The nanobody studied here covers a largely helical patch on a DUF5615 family PIN-like protein from Synechococcus elongatus. The patch takes in the exposed face of one helix, the loop leading into it and a second loop nearby, and it mixes hydrophobic side chains with charged and polar ones. All structures and all effects on binding described below are computed by a structure prediction model, and none has been measured in the laboratory.

Target sequence: MKLLIDENLSPLLAQYAEQRRGYIAEAVHNIGFKRTSDEEIFAYAITHQQVVVTINYKDFLYLAQRLDPHPGVIVIREAGLSRSQQWERLDAALEYLEDLGTDLINQILEVKGIAEFRILQIPPL

Starting nanobody sequence: EVQLLESGGGLVQPGGSLRLSCAASGRTFSILAMAWFRQAPGKERELVSEIFSSGNTFYADSVKGRFTISRDNSKNTLYLQMNSLKPEDTAVYYCNAVVEEGGRLLEYWGQGTLVTVSS

Residues are numbered sequentially along each chain, so nanobody positions do not follow an antibody numbering scheme. In the starting model, CDR2 lies against target F33, K34 and the helix running from E40 to H48. Framework residues F37 and L47 rest on target T47 and H48, respectively, while CDR3 reaches target A43, R66 and L67. Each mutant is built on the reference, meaning the best design so far, and is compared with it. All mutations are in the nanobody.

The first mutant combines S54K in CDR2 with L106F in CDR3. S54 hydrogen-bonds to target E40 through both its backbone and its side chain, whereas L106 only grazes target L67. The pair is predicted to destabilize the complex, and the model finds no reliable pose for the mutant. Lysine might seem a natural partner for glutamate, but it may be too long to replace a closely placed hydroxyl. This comparison cannot separate the effects of the two mutations.

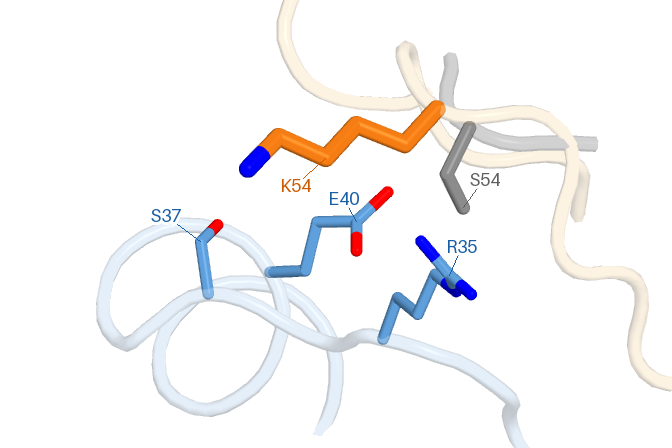
S54K beside target R35, S37 and E40, with the old side chain in gray, the new one in orange and target residues in blue, as in all close-ups. In every panel, a dashed line is a polar contact in that particular model; the text follows the consensus of the predictions, so the two can differ.

N56I is next paired with R104Y. In CDR2, N56 lies against target F33 and hydrogen-bonds to the backbone of target K34, while R104 in CDR3 makes only marginal contact with target R66. This mutant comes out behind in the prediction, with its placement on the target uncertain. Isoleucine has no polar side-chain group to offer the K34 backbone, which is a plausible cause, although the tyrosine may also contribute.

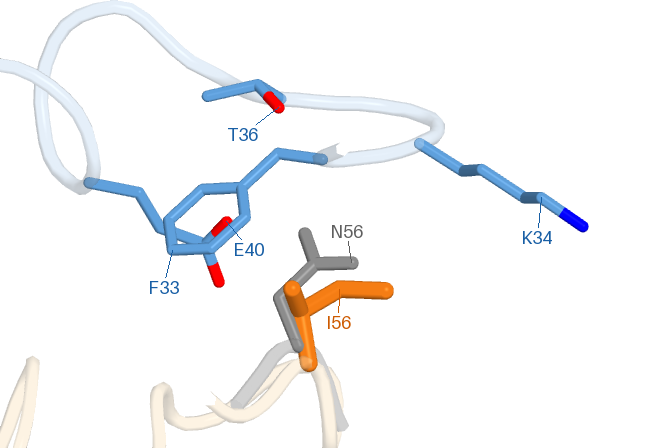
N56I laid onto the reference pose, with target F33, K34, T36 and E40.

Another mutant joins N56T to L106D, again replacing the asparagine that meets target F33 and K34, along with the leucine at the edge of target L67. The result is a predicted loss, and no dependable binding geometry emerges. Threonine is polar, but its hydroxyl may not reach as far as the asparagine amide. A charged aspartate near a target leucine could carry a cost of its own.

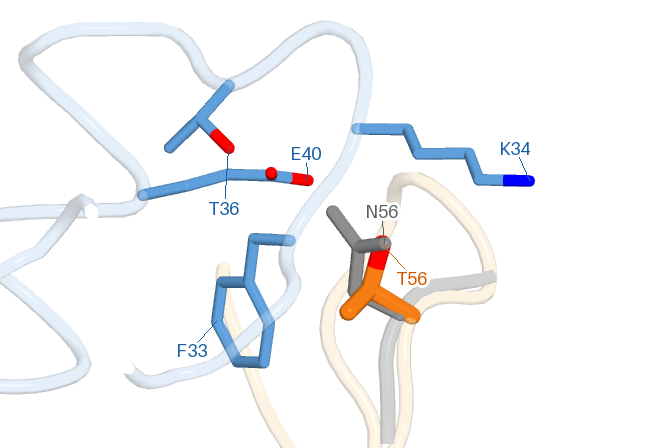
N56T superimposed on the reference pose, near target F33, K34, T36 and E40.

L32F enlarges a CDR1 residue that has no consistent contact with the target in the reference. The mutant scores below the reference and cannot be placed with confidence. The contacts do not explain this, though a rigid aromatic ring may fit poorly between CDR1 and the nearby target helix.

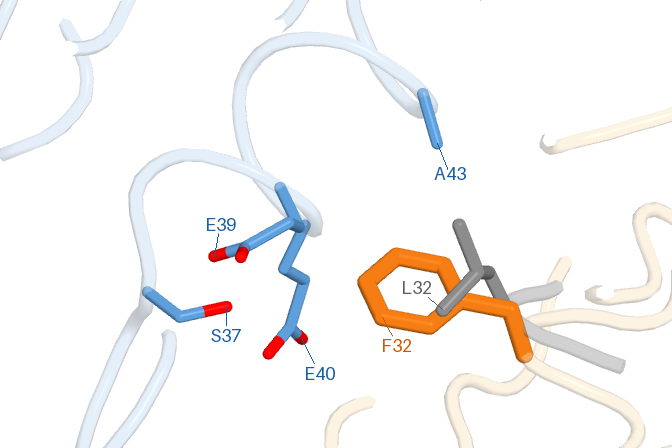
L32F with target S37, E39, E40 and A43.

F52D and N56S alter CDR2 together. F52 nestles among target F33, E40, A43 and Y44, beside the contacts that N56 makes with target F33 and K34. The combination is predicted to destabilize the complex and leaves the pose unresolved. Aspartate would remove a broad hydrophobic surface and bring a negative charge close to target E40. Both effects are chemically unfavorable, but the serine may share responsibility.

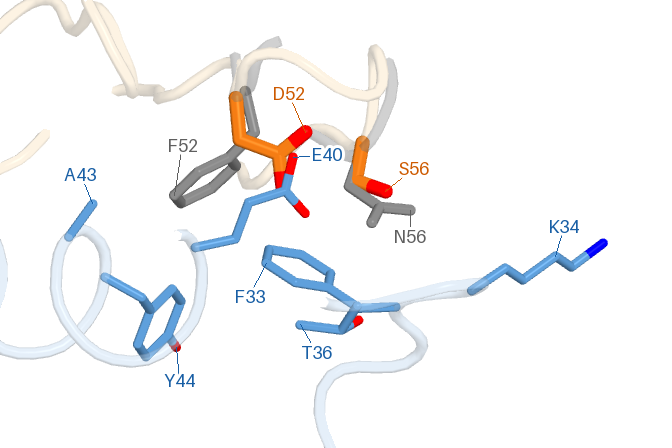
F52D and N56S laid onto the reference pose, with target F33, K34, T36, E40, A43 and Y44.

L105I exchanges a CDR3 leucine for its isomer. L105 rests on target L67, and its main chain hydrogen-bonds to that of target R66. The prediction puts this mutant behind, without a trustworthy pose. Since size and hydrophobicity are essentially preserved, shape is the likely cause: isoleucine branches next to the backbone, where it could disturb both the packing and the main-chain pairing.

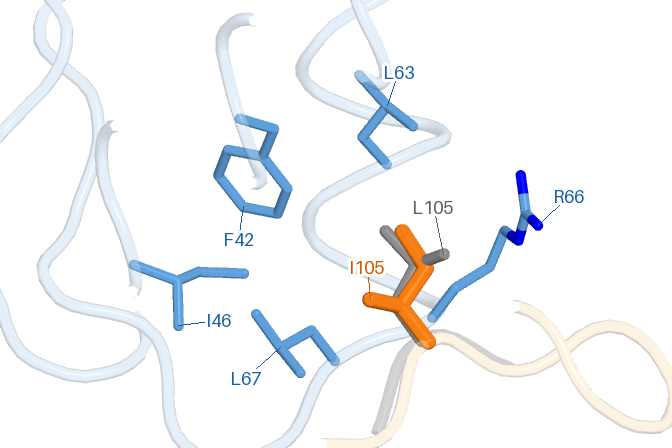
L105I among target F42, I46, L63, R66 and L67.

N56S is then made alone, shortening the side chain that touches target F33 and bonds to the K34 backbone. It too gives a predicted loss, and the model again fails to settle on an arrangement. This isolates position 56 and suggests that polarity is not enough there. The length and amide group of asparagine probably matter, which would also fit the isoleucine and threonine mutants.

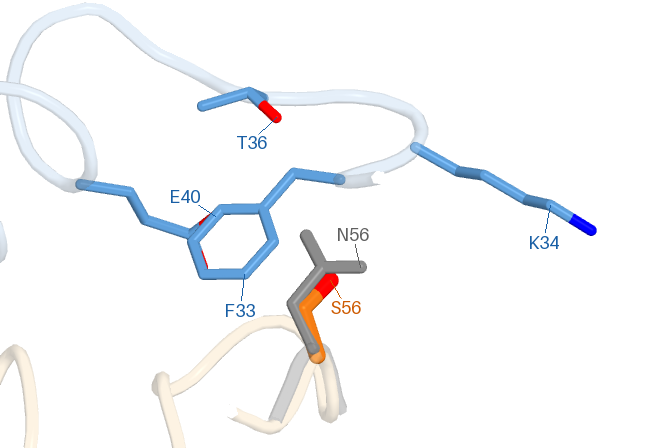
N56S overlaid on the reference pose, beside target F33, K34, T36 and E40.

E100L and G102D both lie in CDR3. E100 forms a salt bridge with target R66, and G102 has no steady partner on the target. Together they are predicted to stabilize the complex, and this mutant becomes the reference. Neither new residue makes a persistent contact and the salt bridge is gone, but nanobody L32 now packs against target E39. Removing a negative charge near E39 may let the nanobody settle closer, or replacing glycine may stiffen the loop. Neither mutation can be credited individually.

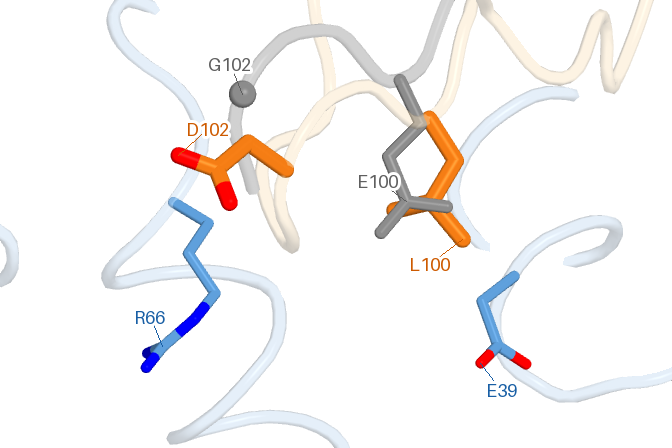
E100L and G102D with target E39 and R66.

On this background, S54Y puts a large aromatic residue in place of the serine that hydrogen-bonds to target E40. The mutant scores far below the reference, and no credible pose is obtained. Tyrosine retains a hydroxyl but holds it much farther from the backbone, so it probably cannot reproduce the serine's interaction and may crowd the target surface.

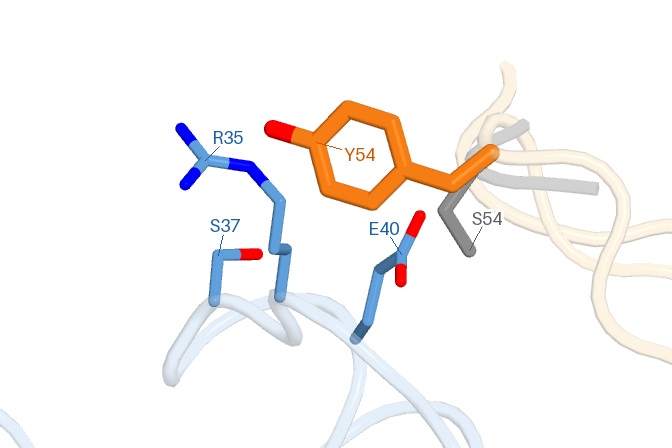
S54Y laid onto the reference pose, near target R35, S37 and E40.

V98I adds a single carbon to a CDR3 side chain that sits on target A43. It comes out ahead in the prediction and is carried forward. I98 keeps the contact with A43 and extends to target I46, while nanobody L32 gains contacts with target E40 and A43. The longer side chain appears to fill spare room against the hydrophobic face of the helix while preserving the branching that valine already had.

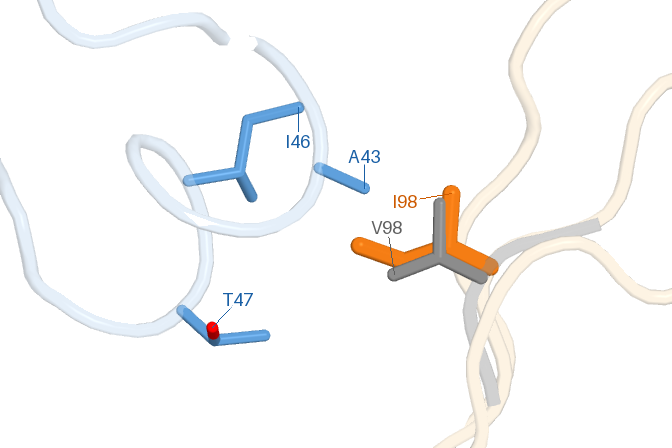
V98I against target A43, I46 and T47.

S54K now returns as a single mutation, replacing the serine whose side chain bonds to target E40 in the current reference. The predicted loss is large. K54 lies against E40 and bonds to it through the backbone, but the side-chain hydrogen bond disappears and no salt bridge takes its place. Nanobody L32 also loses target A43, and I98 loses target I46. As with tyrosine, the likely problem is excess size, which here seems to loosen packing elsewhere along the helix.

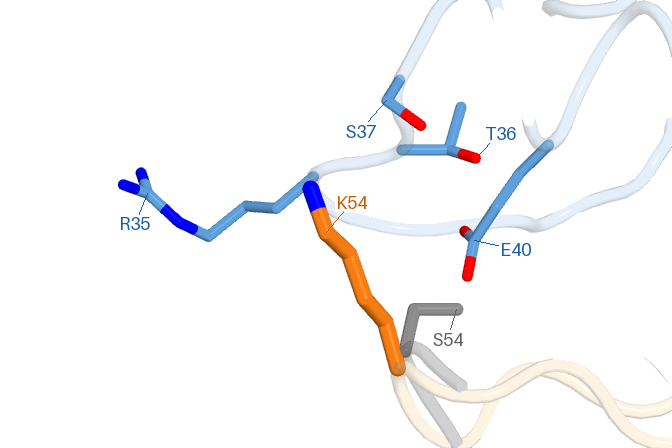
S54K with target R35, T36, S37 and E40.

N56V and T57I change adjacent CDR2 residues. N56 still contacts target F33 and the K34 backbone, whereas T57 merely brushes F33. This mutant falls far behind in the prediction and has no well-defined pose. Valine cannot form the side-chain hydrogen bond, in keeping with the apparent need for asparagine at position 56. The contribution of T57I remains unknown.

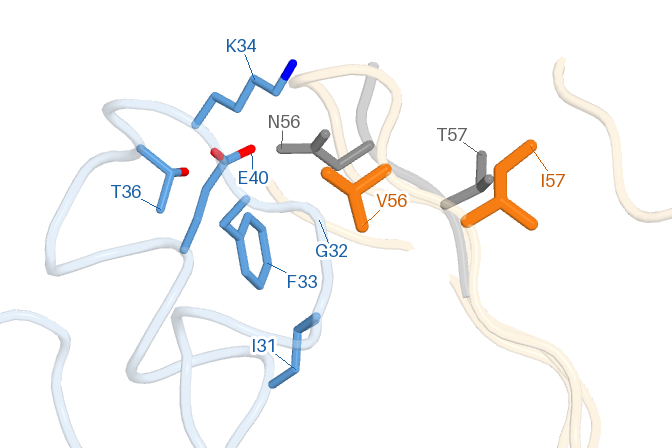
N56V and T57I beside target I31, G32, F33, K34, T36 and E40.

F58V is combined with L105M. F58 in CDR2 rests on target H48, and L105 by now packs against target F42, L63 and L67 while pairing with the R66 backbone. The predicted stability is essentially unchanged, so the reference is retained. V58 contacts target F33 and Y44 instead of H48, and M105 trades target L63 for A43 but keeps F42, L67 and the backbone bond. At target T47, nanobody I98 gains a contact as L47 loses one. Flexible methionine may adapt where isoleucine does not, although opposing effects of the two mutations could also cancel.

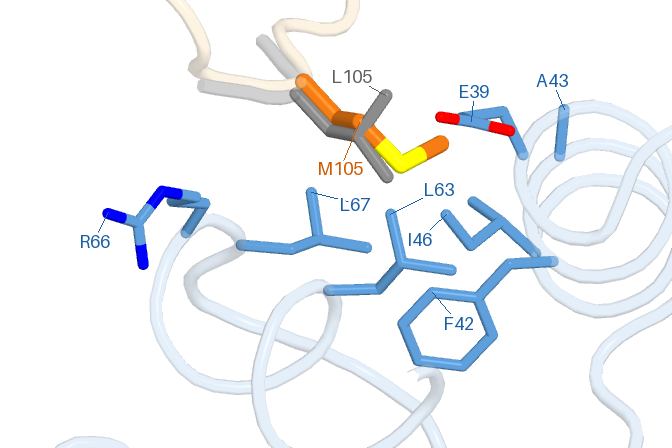
L105M among target E39, F42, A43, I46, L63, R66 and L67.

S30Q lengthens a CDR1 residue that makes no regular contact with the target. The mutant scores below the reference. Q30 finds no stable partner either, so the contacts offer no explanation, and an effect on the shape of CDR1 is only a possibility.

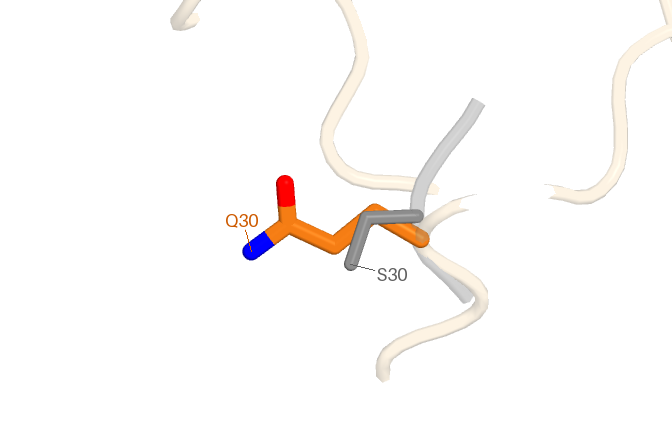
S30Q, with no target residue close enough to be drawn.

A33V in CDR1 is paired with L106F in CDR3. Nanobody A33 lightly touches target A43, and L106 has no lasting target contact in this reference. The pair brings a predicted gain, and both mutations are kept. V33 still only skims A43, but F106 packs against target R66. Nanobody E50 gains a hydrogen bond to target H48 while losing its packing against T47. An aromatic ring is well suited to lying against arginine, although the valine may help by adjusting the neighboring loops. The earlier predicted loss with L106F could therefore reflect its pairing with S54K.

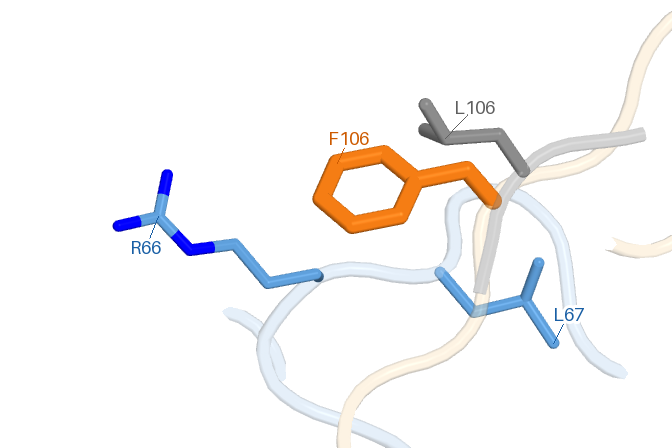
L106F with target R66 and L67.

L32Y and L105Y introduce tyrosine into CDR1 and CDR3. L32 lies along target E39, E40 and A43, and L105 sits among target F42, L63 and L67. These mutations are predicted to destabilize the complex and are not retained. Y32 preserves the leucine's contacts and adds a hydrogen bond to the E40 backbone. Y105 packs on R66 and L67 and pairs with the R66 backbone, but no longer contacts F42 or L63. Nanobody S54 also loses its backbone bond to target E40, and I98 loses target I46. The added hydrogen bonds apparently do not make up for the disturbed packing, though either ring could be responsible.

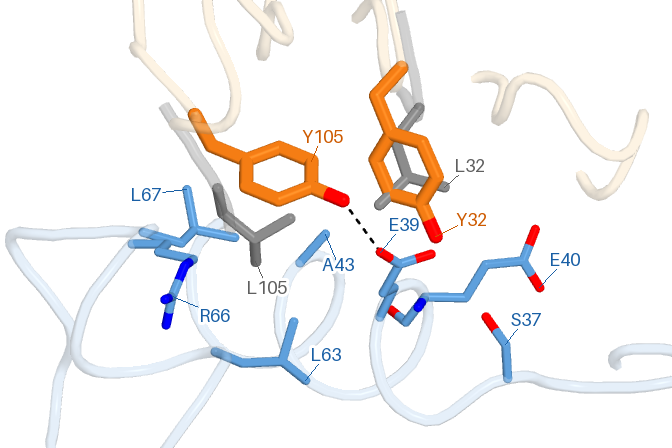
L105Y and L32Y with target S37, E39, E40, A43, L63, R66 and L67.

The best design overall carries A33V, V98I, E100L, G102D and L106F. It comes out far ahead of the starting nanobody in the prediction, and its interface is modelled with moderate confidence. In this model, L100 packs against target E39 and the backbone of D102 hydrogen-bonds to target Y62. Nanobody R104 lies against target Y62 and R66, which leaves like charges close together.

Final nanobody sequence: EVQLLESGGGLVQPGGSLRLSCAASGRTFSILVMAWFRQAPGKERELVSEIFSSGNTFYADSVKGRFTISRDNSKNTLYLQMNSLKPEDTAVYYCNAIVLEDGRLFEYWGQGTLVTVSS

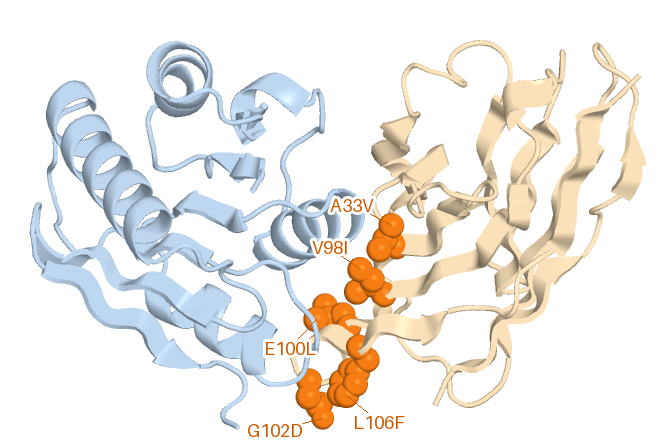
The whole final complex, with the target in pale blue, the nanobody in pale orange and side chains that differ from the start as orange spheres.

Against this target, the predictions favor precise polar contacts from CDR2 alongside closely fitted hydrophobic packing. They favor a small serine at nanobody position 54 for target E40 and asparagine at 56 for the target K34 backbone. The aromatic F52 is best kept against target F33, E40 and Y44, although it was changed only together with N56. Nanobody F37, L47 and E50 hold target T47 and H48 and were never varied, while F58 beside them appears more tolerant.

Along the target helices, the preferred nanobody side chains are aliphatic: leucine at 32 over E39, E40 and A43, isoleucine at 98 reaching I46, and leucine or perhaps methionine at 105 against F42 and L67. Near target R66, the favored design has an uncharged residue at 100 and an aromatic one at 106, each introduced with a second mutation, and it does without the original salt bridge. The predictions argue against bulk at 54, replacement of N56, glutamine at 30, aromatic rings at 32, and isoleucine or possibly tyrosine at 105.